Nanobody mutations against a HIT family Ap4A hydrolase

The starting design was a 119-residue nanobody, modelled against a mostly loop-and-helix patch of a diadenosine tetraphosphate (Ap4A) HIT family hydrolase from Betaproteobacteria. Nothing here was measured: both the structures and the effects of mutations are predictions.

Target sequence: MRVEDEDFPAFYRVIWQAHVAEWTDLDEGGQQQCMRAVSAIERVLRARLAPAKVNLATLGNVVPHLHWHVIARFDWDSHYPNPIWGNRLREVPGGARAALACPLETLDEAVRTALQALPAG

Starting design: QVQLQESGGGLVQAGGSLRLSCAASGTTFSNYGWGWYRQAPGKQREWVAGIGSGGATDYADFVKGRFTISRDNAKNTVFLQMNSLKPEDTAVYYCNRINARGGSSDDPWGKGTQVTVSS

Predicted starting complex, target first:
Amino acid sequence: MRVEDEDFPAFYRVIWQAHVAEWTDLDEGGQQQCMRAVSAIERVLRARLAPAKVNLATLGNVVPHLHWHVIARFDWDSHYPNPIWGNRLREVPGGARAALACPLETLDEAVRTALQALPAG
Amino acid sequence: QVQLQESGGGLVQAGGSLRLSCAASGTTFSNYGWGWYRQAPGKQREWVAGIGSGGATDYADFVKGRFTISRDNAKNTVFLQMNSLKPEDTAVYYCNRINARGGSSDDPWGKGTQVTVSS
Repeated sequence: MRVEDEDFPAFYRVIWQAHVAEWTDLDEGGQQQCMRAVSAIERVLRARLAPAKVNLATLGNVVPHLHWHVIARFDWDSHYPNPIWGNRLREVPGGARAALACPLETLDEAVRTALQALPAG
Repeated sequence: QVQLQESGGGLVQAGGSLRLSCAASGTTFSNYGWGWYRQAPGKQREWVAGIGSGGATDYADFVKGRFTISRDNAKNTVFLQMNSLKPEDTAVYYCNRINARGGSSDDPWGKGTQVTVSS
């Protein structure tokens, strides 16, 4: 669920089963359920961290099954305004994790609670 | 070595207000998020509120709307304004860095400041 990353500590993935390769392998109900999960994570990140932006992307070639990235971005992060795979523009003194407004364990629980509250279908 | 001095606690009637202060030394205060924690007798220390290095704030549900965290980087100080206090808020209050790394151990804690809310 949460990706361990030194530069982007509030980075979550919604991961589909291995047999679902692309977005259009899902029917409309599956697509809707995916977007509910992505949206729930984004709302938690916005409420708890006040990021400058949230990045939503499926851009990944190494992992063959469908996955969505939900990433809190800050004006002070190491790459802003570049995408996370772009050029590093600055060092973050003390590290990005230590700059956040809430404990990561608290953030993870908030995400988990929000996902558990979603309707099943 | 981080050193922390909490102050501003006291005895107050329910519905009252207190303002806590925490002076930090031995670190570059502005690089970190800072938080307030509390511990009632016989209970585990729990996170109450936090403020990130960029100024973003977050609160535990049990204090949301009643407490306000702020910081003054020039004074290396984090504050907690506590309004509408309830007897359940009675605890020793501590400050510390949030998500900080310190080898295999957390940063040292200060002595804290006692908050007692009478009914």

Residues are numbered sequentially along each chain, not by an antibody scheme. In CDR1, Asn31 rested on target Pro93, Tyr32 covered target Gly94 and Ala98, and Gly33 made a backbone-to-backbone hydrogen bond with that alanine. In CDR2, Ser53 bonded likewise to target Ala99, and Asp58 formed a salt bridge with target Arg48. Framework Trp47 and CDR3 Ile98 lay against target Cys102 and Pro103. Also in CDR3, Asn99 hydrogen-bonded to the target backbone, and Arg101 sat near the like-charged target Arg97.

Each mutant was made from, and compared with, the best design so far, called the incumbent.

1. Gly50Leu, in CDR2, was expected to hurt badly. The glycine had only grazed target Ala101, and the mutant could not be placed with confidence. A glycine with little contact can still matter by leaving space, and leucine probably did not fit.

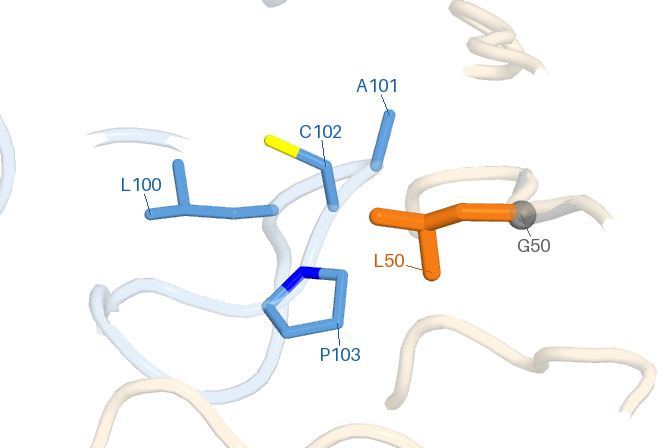
Gly50Leu laid onto the earlier pose near target Ala101 and Cys102, with the old residue gray, the new one orange and the target's residues blue. Each close-up shows one of several predicted models, with close polar atoms joined by dashes; the text counts only contacts that most of the models share.

2. Asn99Asp, in CDR3, was expected to hurt. The aspartate formed a salt bridge with target Arg97, and binder Ile98 gained contact with target Ala101, but the asparagine's hydrogen bonds to the backbone of target Arg97, Cys102 and Leu104 disappeared. Aspartate lacks the amide's hydrogen donor, and in this setting the new charge pair apparently did not compensate.

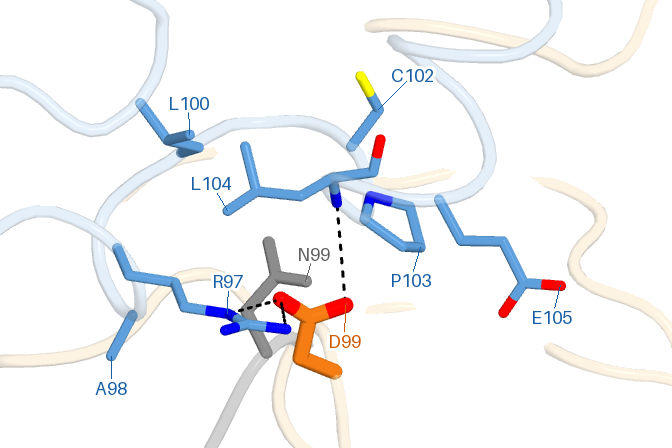
Asn99Asp with target Arg97, Cys102, Pro103 and Leu104.

3. Tyr32Asn, Gly33Asp, Ser53Thr and Ile98Leu together were expected to hurt severely. No reliable pose emerged. The mutations reached all three CDRs, including both residues that paired their backbones with target Ala98 and Ala99, so the loss could not be assigned to any one.

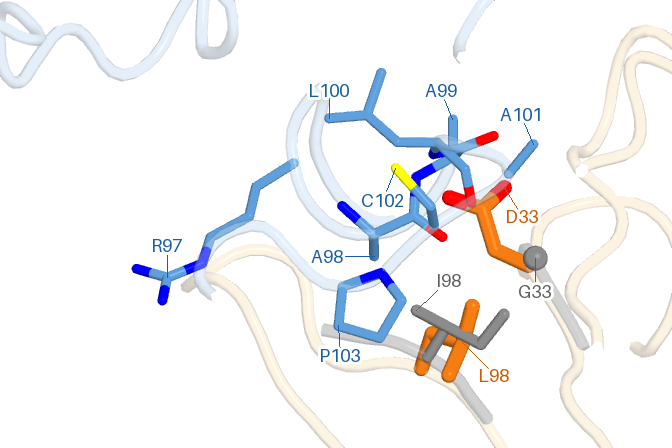
Ile98Leu and Gly33Asp laid onto the earlier pose beside target Ala98 through Pro103.

4. Asp58Ser, in CDR2, was expected to help, and the mutant became the incumbent. The serine gave up the salt bridge to target Arg48 and hydrogen-bonded to its backbone instead. That arginine also gained a hydrogen bond from the backbone of binder Tyr59 and a salt bridge with framework Asp61, although binder Tyr32 lost touch with target Gly94. The smaller side chain seemed to let its neighbours engage the arginine more fully.

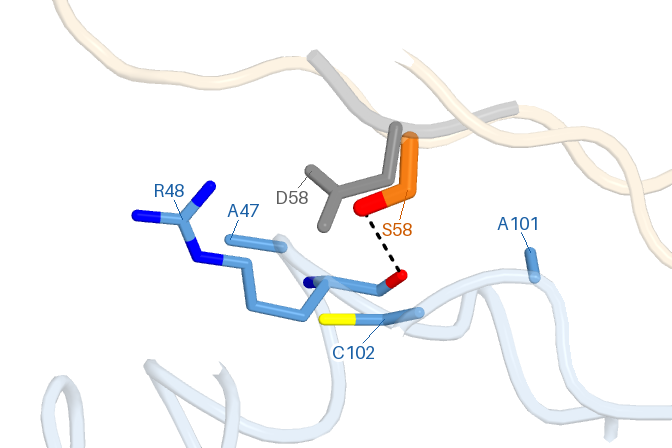
Asp58Ser with target Ala47, Arg48, Ala101 and Cys102.

5. Ser53Val, also in CDR2, was expected to help and was carried forward. Valine kept the serine's backbone bond and packing with target Ala99, while binder Tyr32 regained target Gly94. A nonpolar side chain plausibly suited the alanine's methyl group better, though the contacts changed too little to settle the reason.

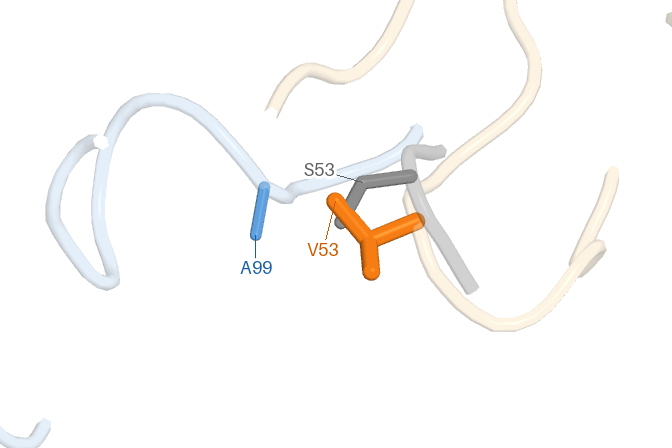
Ser53Val beside target Ala99.

6. Gly54Arg in CDR2, with Asn99Asp, Gly102Ala and Asp107Ala in CDR3, was expected to help, and all four passed into the incumbent. Where glycine had only brushed target Trp76, Arg54 lay against the ring and formed a salt bridge with target Asp75. Binder Val53 also reached Trp76, and binder Ile98 added target Ala98 and Leu100. Asp99 lost the asparagine's hydrogen bonds and rested on target Arg97 and Ala98, while neither new alanine held a steady contact. The arginine offered a plausible explanation, especially as Asn99Asp alone had been unfavourable, but its contribution was not isolated.

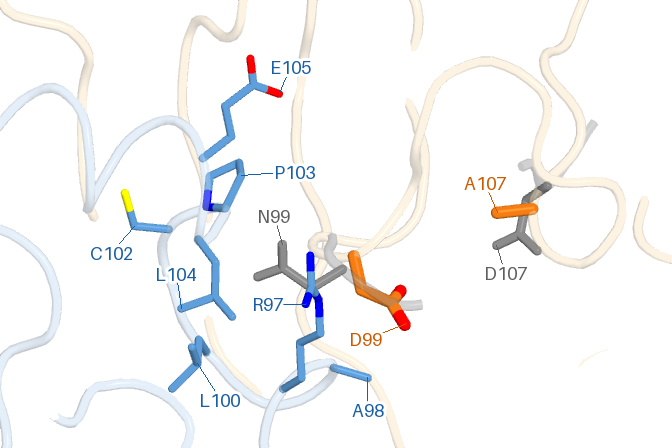
Asn99Asp and Asp107Ala, with target Arg97, Ala98, Leu100 and Pro103.

7. Tyr32Phe, in CDR1, was expected to make little difference, and the incumbent stayed. Phenylalanine covered target Gly94 and Ala98 just as tyrosine had, suggesting that the ring made the contact and the hydroxyl was dispensable.

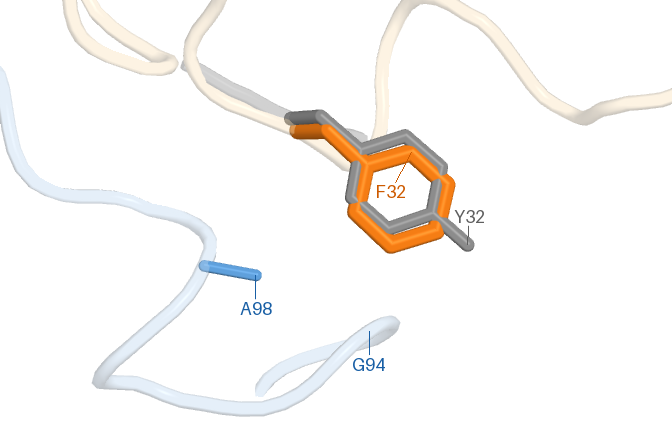
Tyr32Phe against target Gly94 and Ala98.

8. Asn31Arg, Gly33Gln, Ser58Met and Ile98Leu were expected to hurt greatly as a set. The nanobody adopted a different pose. Met58 moved from target Arg48 to Glu91 and Pro93, and Leu98 also landed on that proline, abandoning the stretch from target Ala98 to Pro103. Gln33 lost the glycine's backbone bond, and Arg31 found no steady partner. Which mutation displaced the binder remained unclear.

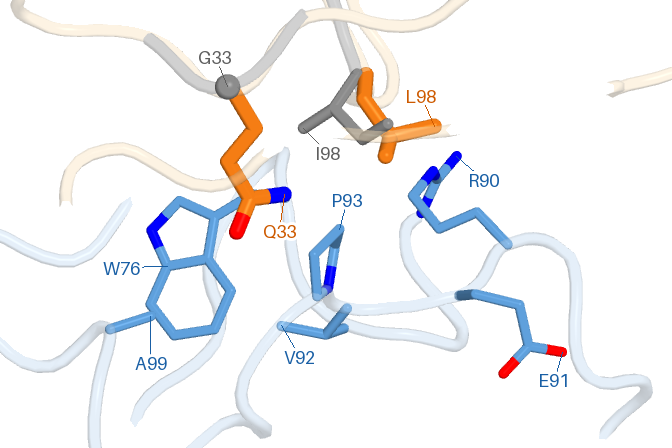
Ile98Leu and Gly33Gln, with the old binder laid onto the new pose near target Trp76, Glu91, Val92 and Pro93.

9. With Asn31Ile, Gly33Pro, Ser58Arg and Ile98Val, the combination was expected to hurt heavily. Its placement was too uncertain to show contacts. Proline restricts the backbone and has no amide hydrogen, which could have disrupted pairing with target Ala98, and Arg58 would have brought a positive charge toward target Arg48. Neither possibility was tested separately.

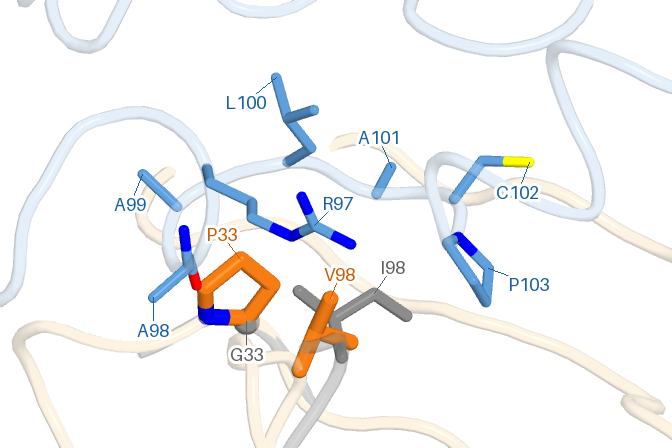
Ile98Val and Gly33Pro laid onto the earlier pose near target Ala98, Leu100 and Pro103.

10. Ser58Ile alone was expected to hurt a great deal. Isoleucine packed against target Arg48, Ala101 and Cys102 but could not replace the serine's hydrogen bond. Binder Tyr59 also lost its bond to Arg48, and binder Trp47 came away from Cys102. Taken with the earlier aspartate, this suggested that the position suited a small, uncharged, polar side chain.

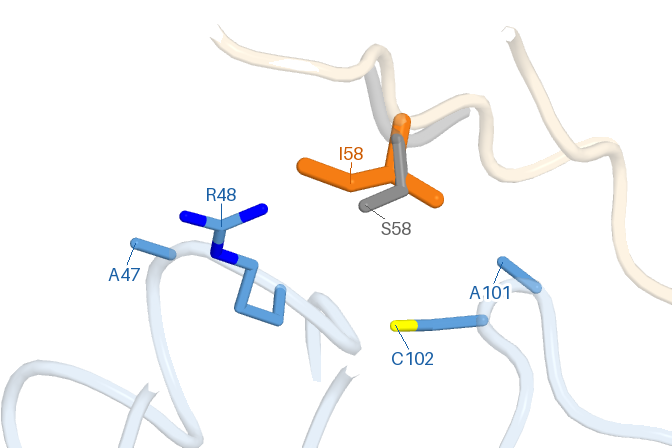
Ser58Ile with target Ala47, Arg48, Ala101 and Cys102.

11. Arg54Asp, in CDR2, was expected to hurt sharply. No dependable pose was found. The mutation removed the long side chain lying on target Trp76 and put a negative charge where target Asp75 had met a positive one. Repulsion probably added to the lost contacts, so this did not show how much arginine had gained over glycine.

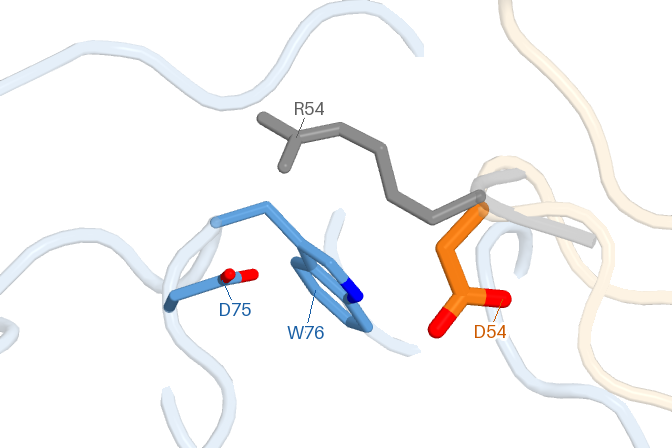
Arg54Asp laid onto the earlier pose beside target Asp75 and Trp76.

12. Arg101Lys, in CDR3, was expected neither to help nor to hurt, and was not kept. The arginine had sat close to target Arg97, whereas lysine just reached target Glu105. Relieving that like-charge approach brought no evident benefit, perhaps because flexible side chains could already accommodate it.

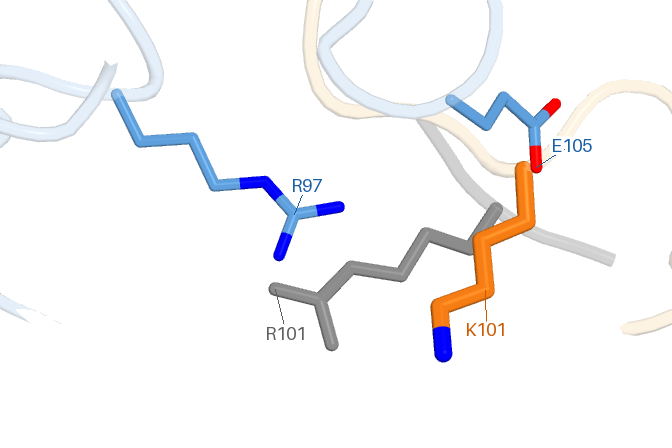
Arg101Lys with target Arg97 and Glu105.

13. Combining Asn31Thr, Gly33Leu, Val53Ala and Ile98Val was expected to hurt substantially. The pose slid, with the backbone bond from binder position 53 moving from target Ala99 to Ala98. Leu33 settled on target Leu100, Ala101 and Pro103, while Val98 retained only Pro103. Binder Tyr32 lost its packing, and Arg54 its salt bridge to target Asp75. New contacts, including binder Trp47 on target Arg48, apparently did not make up for the altered register.

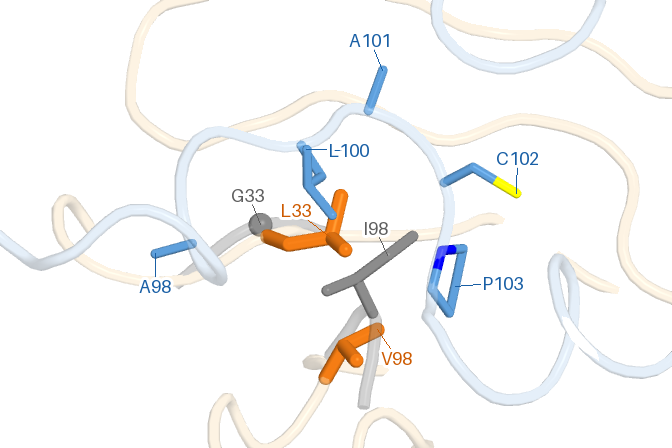
Ile98Val and Gly33Leu, with the old binder laid onto the new pose by target Ala98, Leu100, Ala101 and Pro103.

14. Tyr59Glu, in CDR2, was expected to be roughly neutral, leaving the incumbent in place. The hydrogen bond to target Arg48 survived, as it came from the binder's backbone and did not require the tyrosine ring.

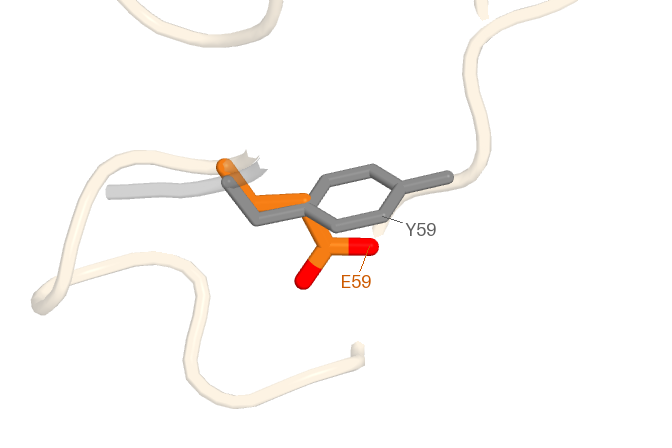
Tyr59Glu, with no target residue close enough to be drawn.

15. The mutant carrying Val53Thr, Ile98Val, Asp99Asn and Ala102Leu was expected to hurt binding. Asn99 made hydrogen bonds to the backbone of target Arg97, Leu100, Cys102 and Leu104, while Leu102 held no steady contact. However, Thr53 paired with target Ala98 instead of Ala99, Val98 kept only target Pro103, and binder Asn31 and Tyr32 lost their packing. A richer network at one position seemed not to offset losses across the rest, though no mutation could be singled out.

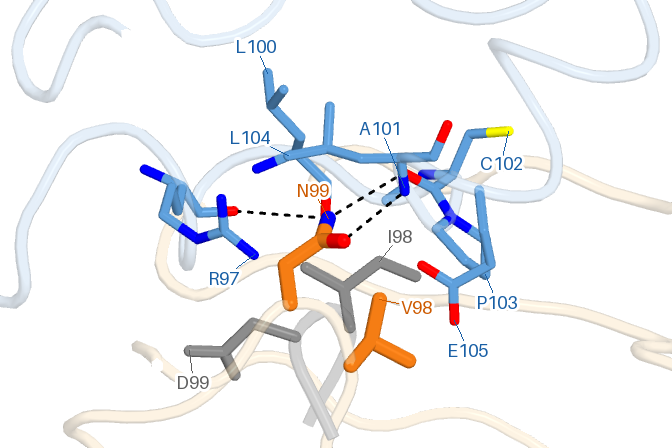
Asp99Asn and Ile98Val with target Arg97, Leu100, Cys102, Pro103 and Leu104.

16. Gly33Arg, Gly50Arg, Val53Phe and Ile98Leu jointly were expected to hurt severely. The model could not settle on a pose. Large side chains replaced two glycines and a valine that had faced target Ala98, Ala101 and Ala99, so crowding was a likely cause, consistent with Gly50Leu.

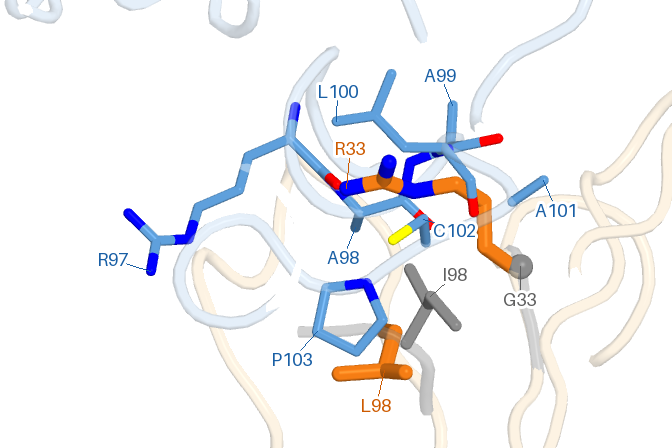
Ile98Leu and Gly33Arg laid onto the earlier pose near target Ala98, Ala99 and Ala101.

17. Ile98Lys, in CDR3, was expected to hurt markedly. Isoleucine had touched target Ala98, Leu100, Ala101, Cys102 and Pro103, and lysine kept only Ala98 and Cys102. A flexible, charged chain presumably fitted this nonpolar surface poorly and found nothing to offset its charge.

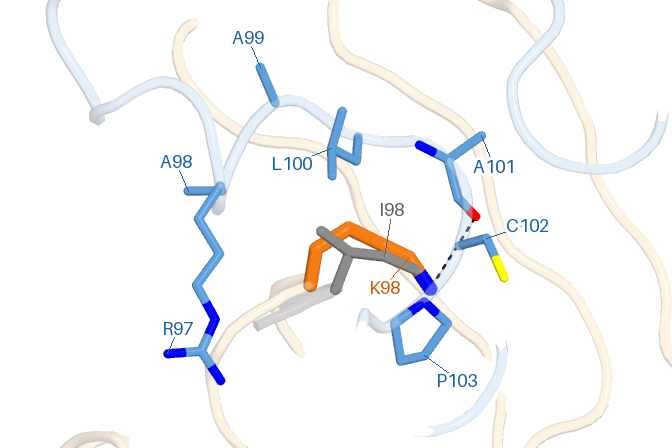
Ile98Lys with target Ala98, Leu100, Ala101, Cys102 and Pro103.

18. For Tyr59Ala, no real change was expected, and the incumbent stood. The backbone bond to target Arg48 persisted with only a methyl side chain, agreeing with the glutamate mutant that side-chain identity mattered little here.

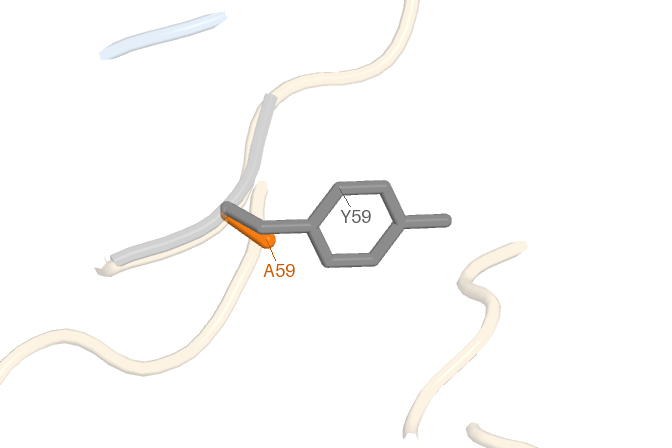
Tyr59Ala, shown without target residues because none lies close enough.

19. Asn31Ile, Gly33Leu, Gly52Leu and Ile98Met were together expected to hurt badly. No credible placement was obtained. Binder Gly52 had skimmed target Ala99, Leu100 and Ala101, so leucine there or at position 33 may have obstructed the close approach. The simultaneous changes left that unproven.

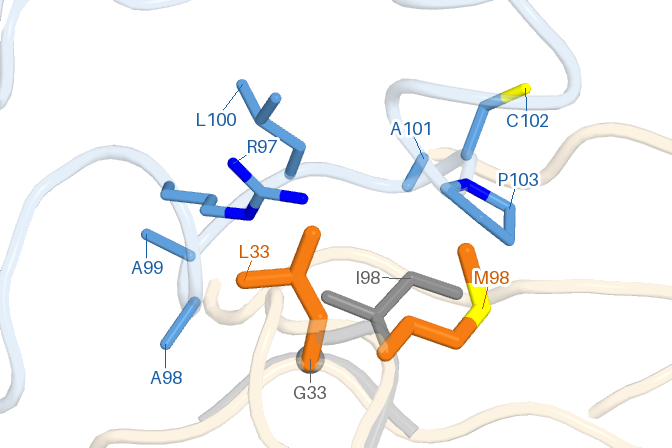
Ile98Met and Gly33Leu laid onto the earlier pose beside target Ala98 through Pro103.

The best design overall was mutant 6, carrying Ser53Val, Gly54Arg, Asp58Ser, Asn99Asp, Gly102Ala and Asp107Ala. It was predicted to be far better than the start, with a confidently modelled interface.

Final design: QVQLQESGGGLVQAGGSLRLSCAASGTTFSNYGWGWYRQAPGKQREWVAGIGVRGATSYADFVKGRFTISRDNAKNTVFLQMNSLKPEDTAVYYCNRIDARAGSSDAPWGKGTQVTVSS

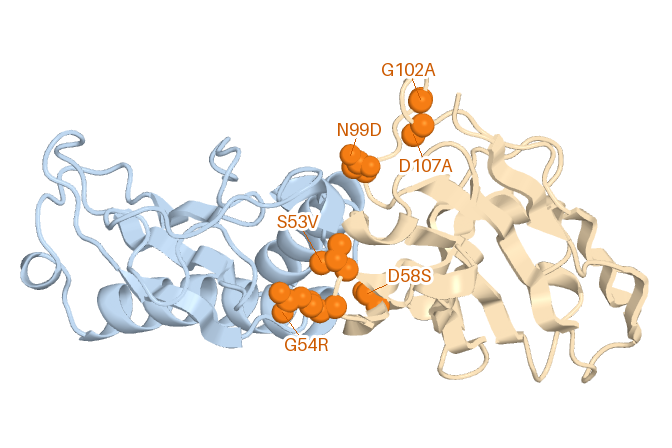
The whole final complex, with the target pale blue, the binder pale orange and the side chains that differ from the start as orange spheres.

The predictions favored a close fit to the target stretch from Ala98 to Pro103. Binder Gly33 and Val53 paired their backbones with it, nonpolar Ile98 and Trp47 packed on it, and an aromatic ring at binder position 32 covered target Gly94 and Ala98. Around this core, they favored a small polar serine at position 58, with the Tyr59 backbone and Asp61 also holding target Arg48, and a long, positive arginine at position 54 against target Asp75 and Trp76. The binder's side chains at 59 and 101 tolerated the changes tried, while the best choice at 99 remained unsettled.

The predictions argued against bulk at binder position 50, a larger hydrophobic residue at 58, a negative charge at 54 and lysine at 98. Every mutant that replaced Gly33 or Ile98 fared worse, but Gly33 was never changed alone, and neither were the nonpolar replacements of Ile98 tested singly. Keeping both, with room for the backbones to meet, was the choice the predictions best supported.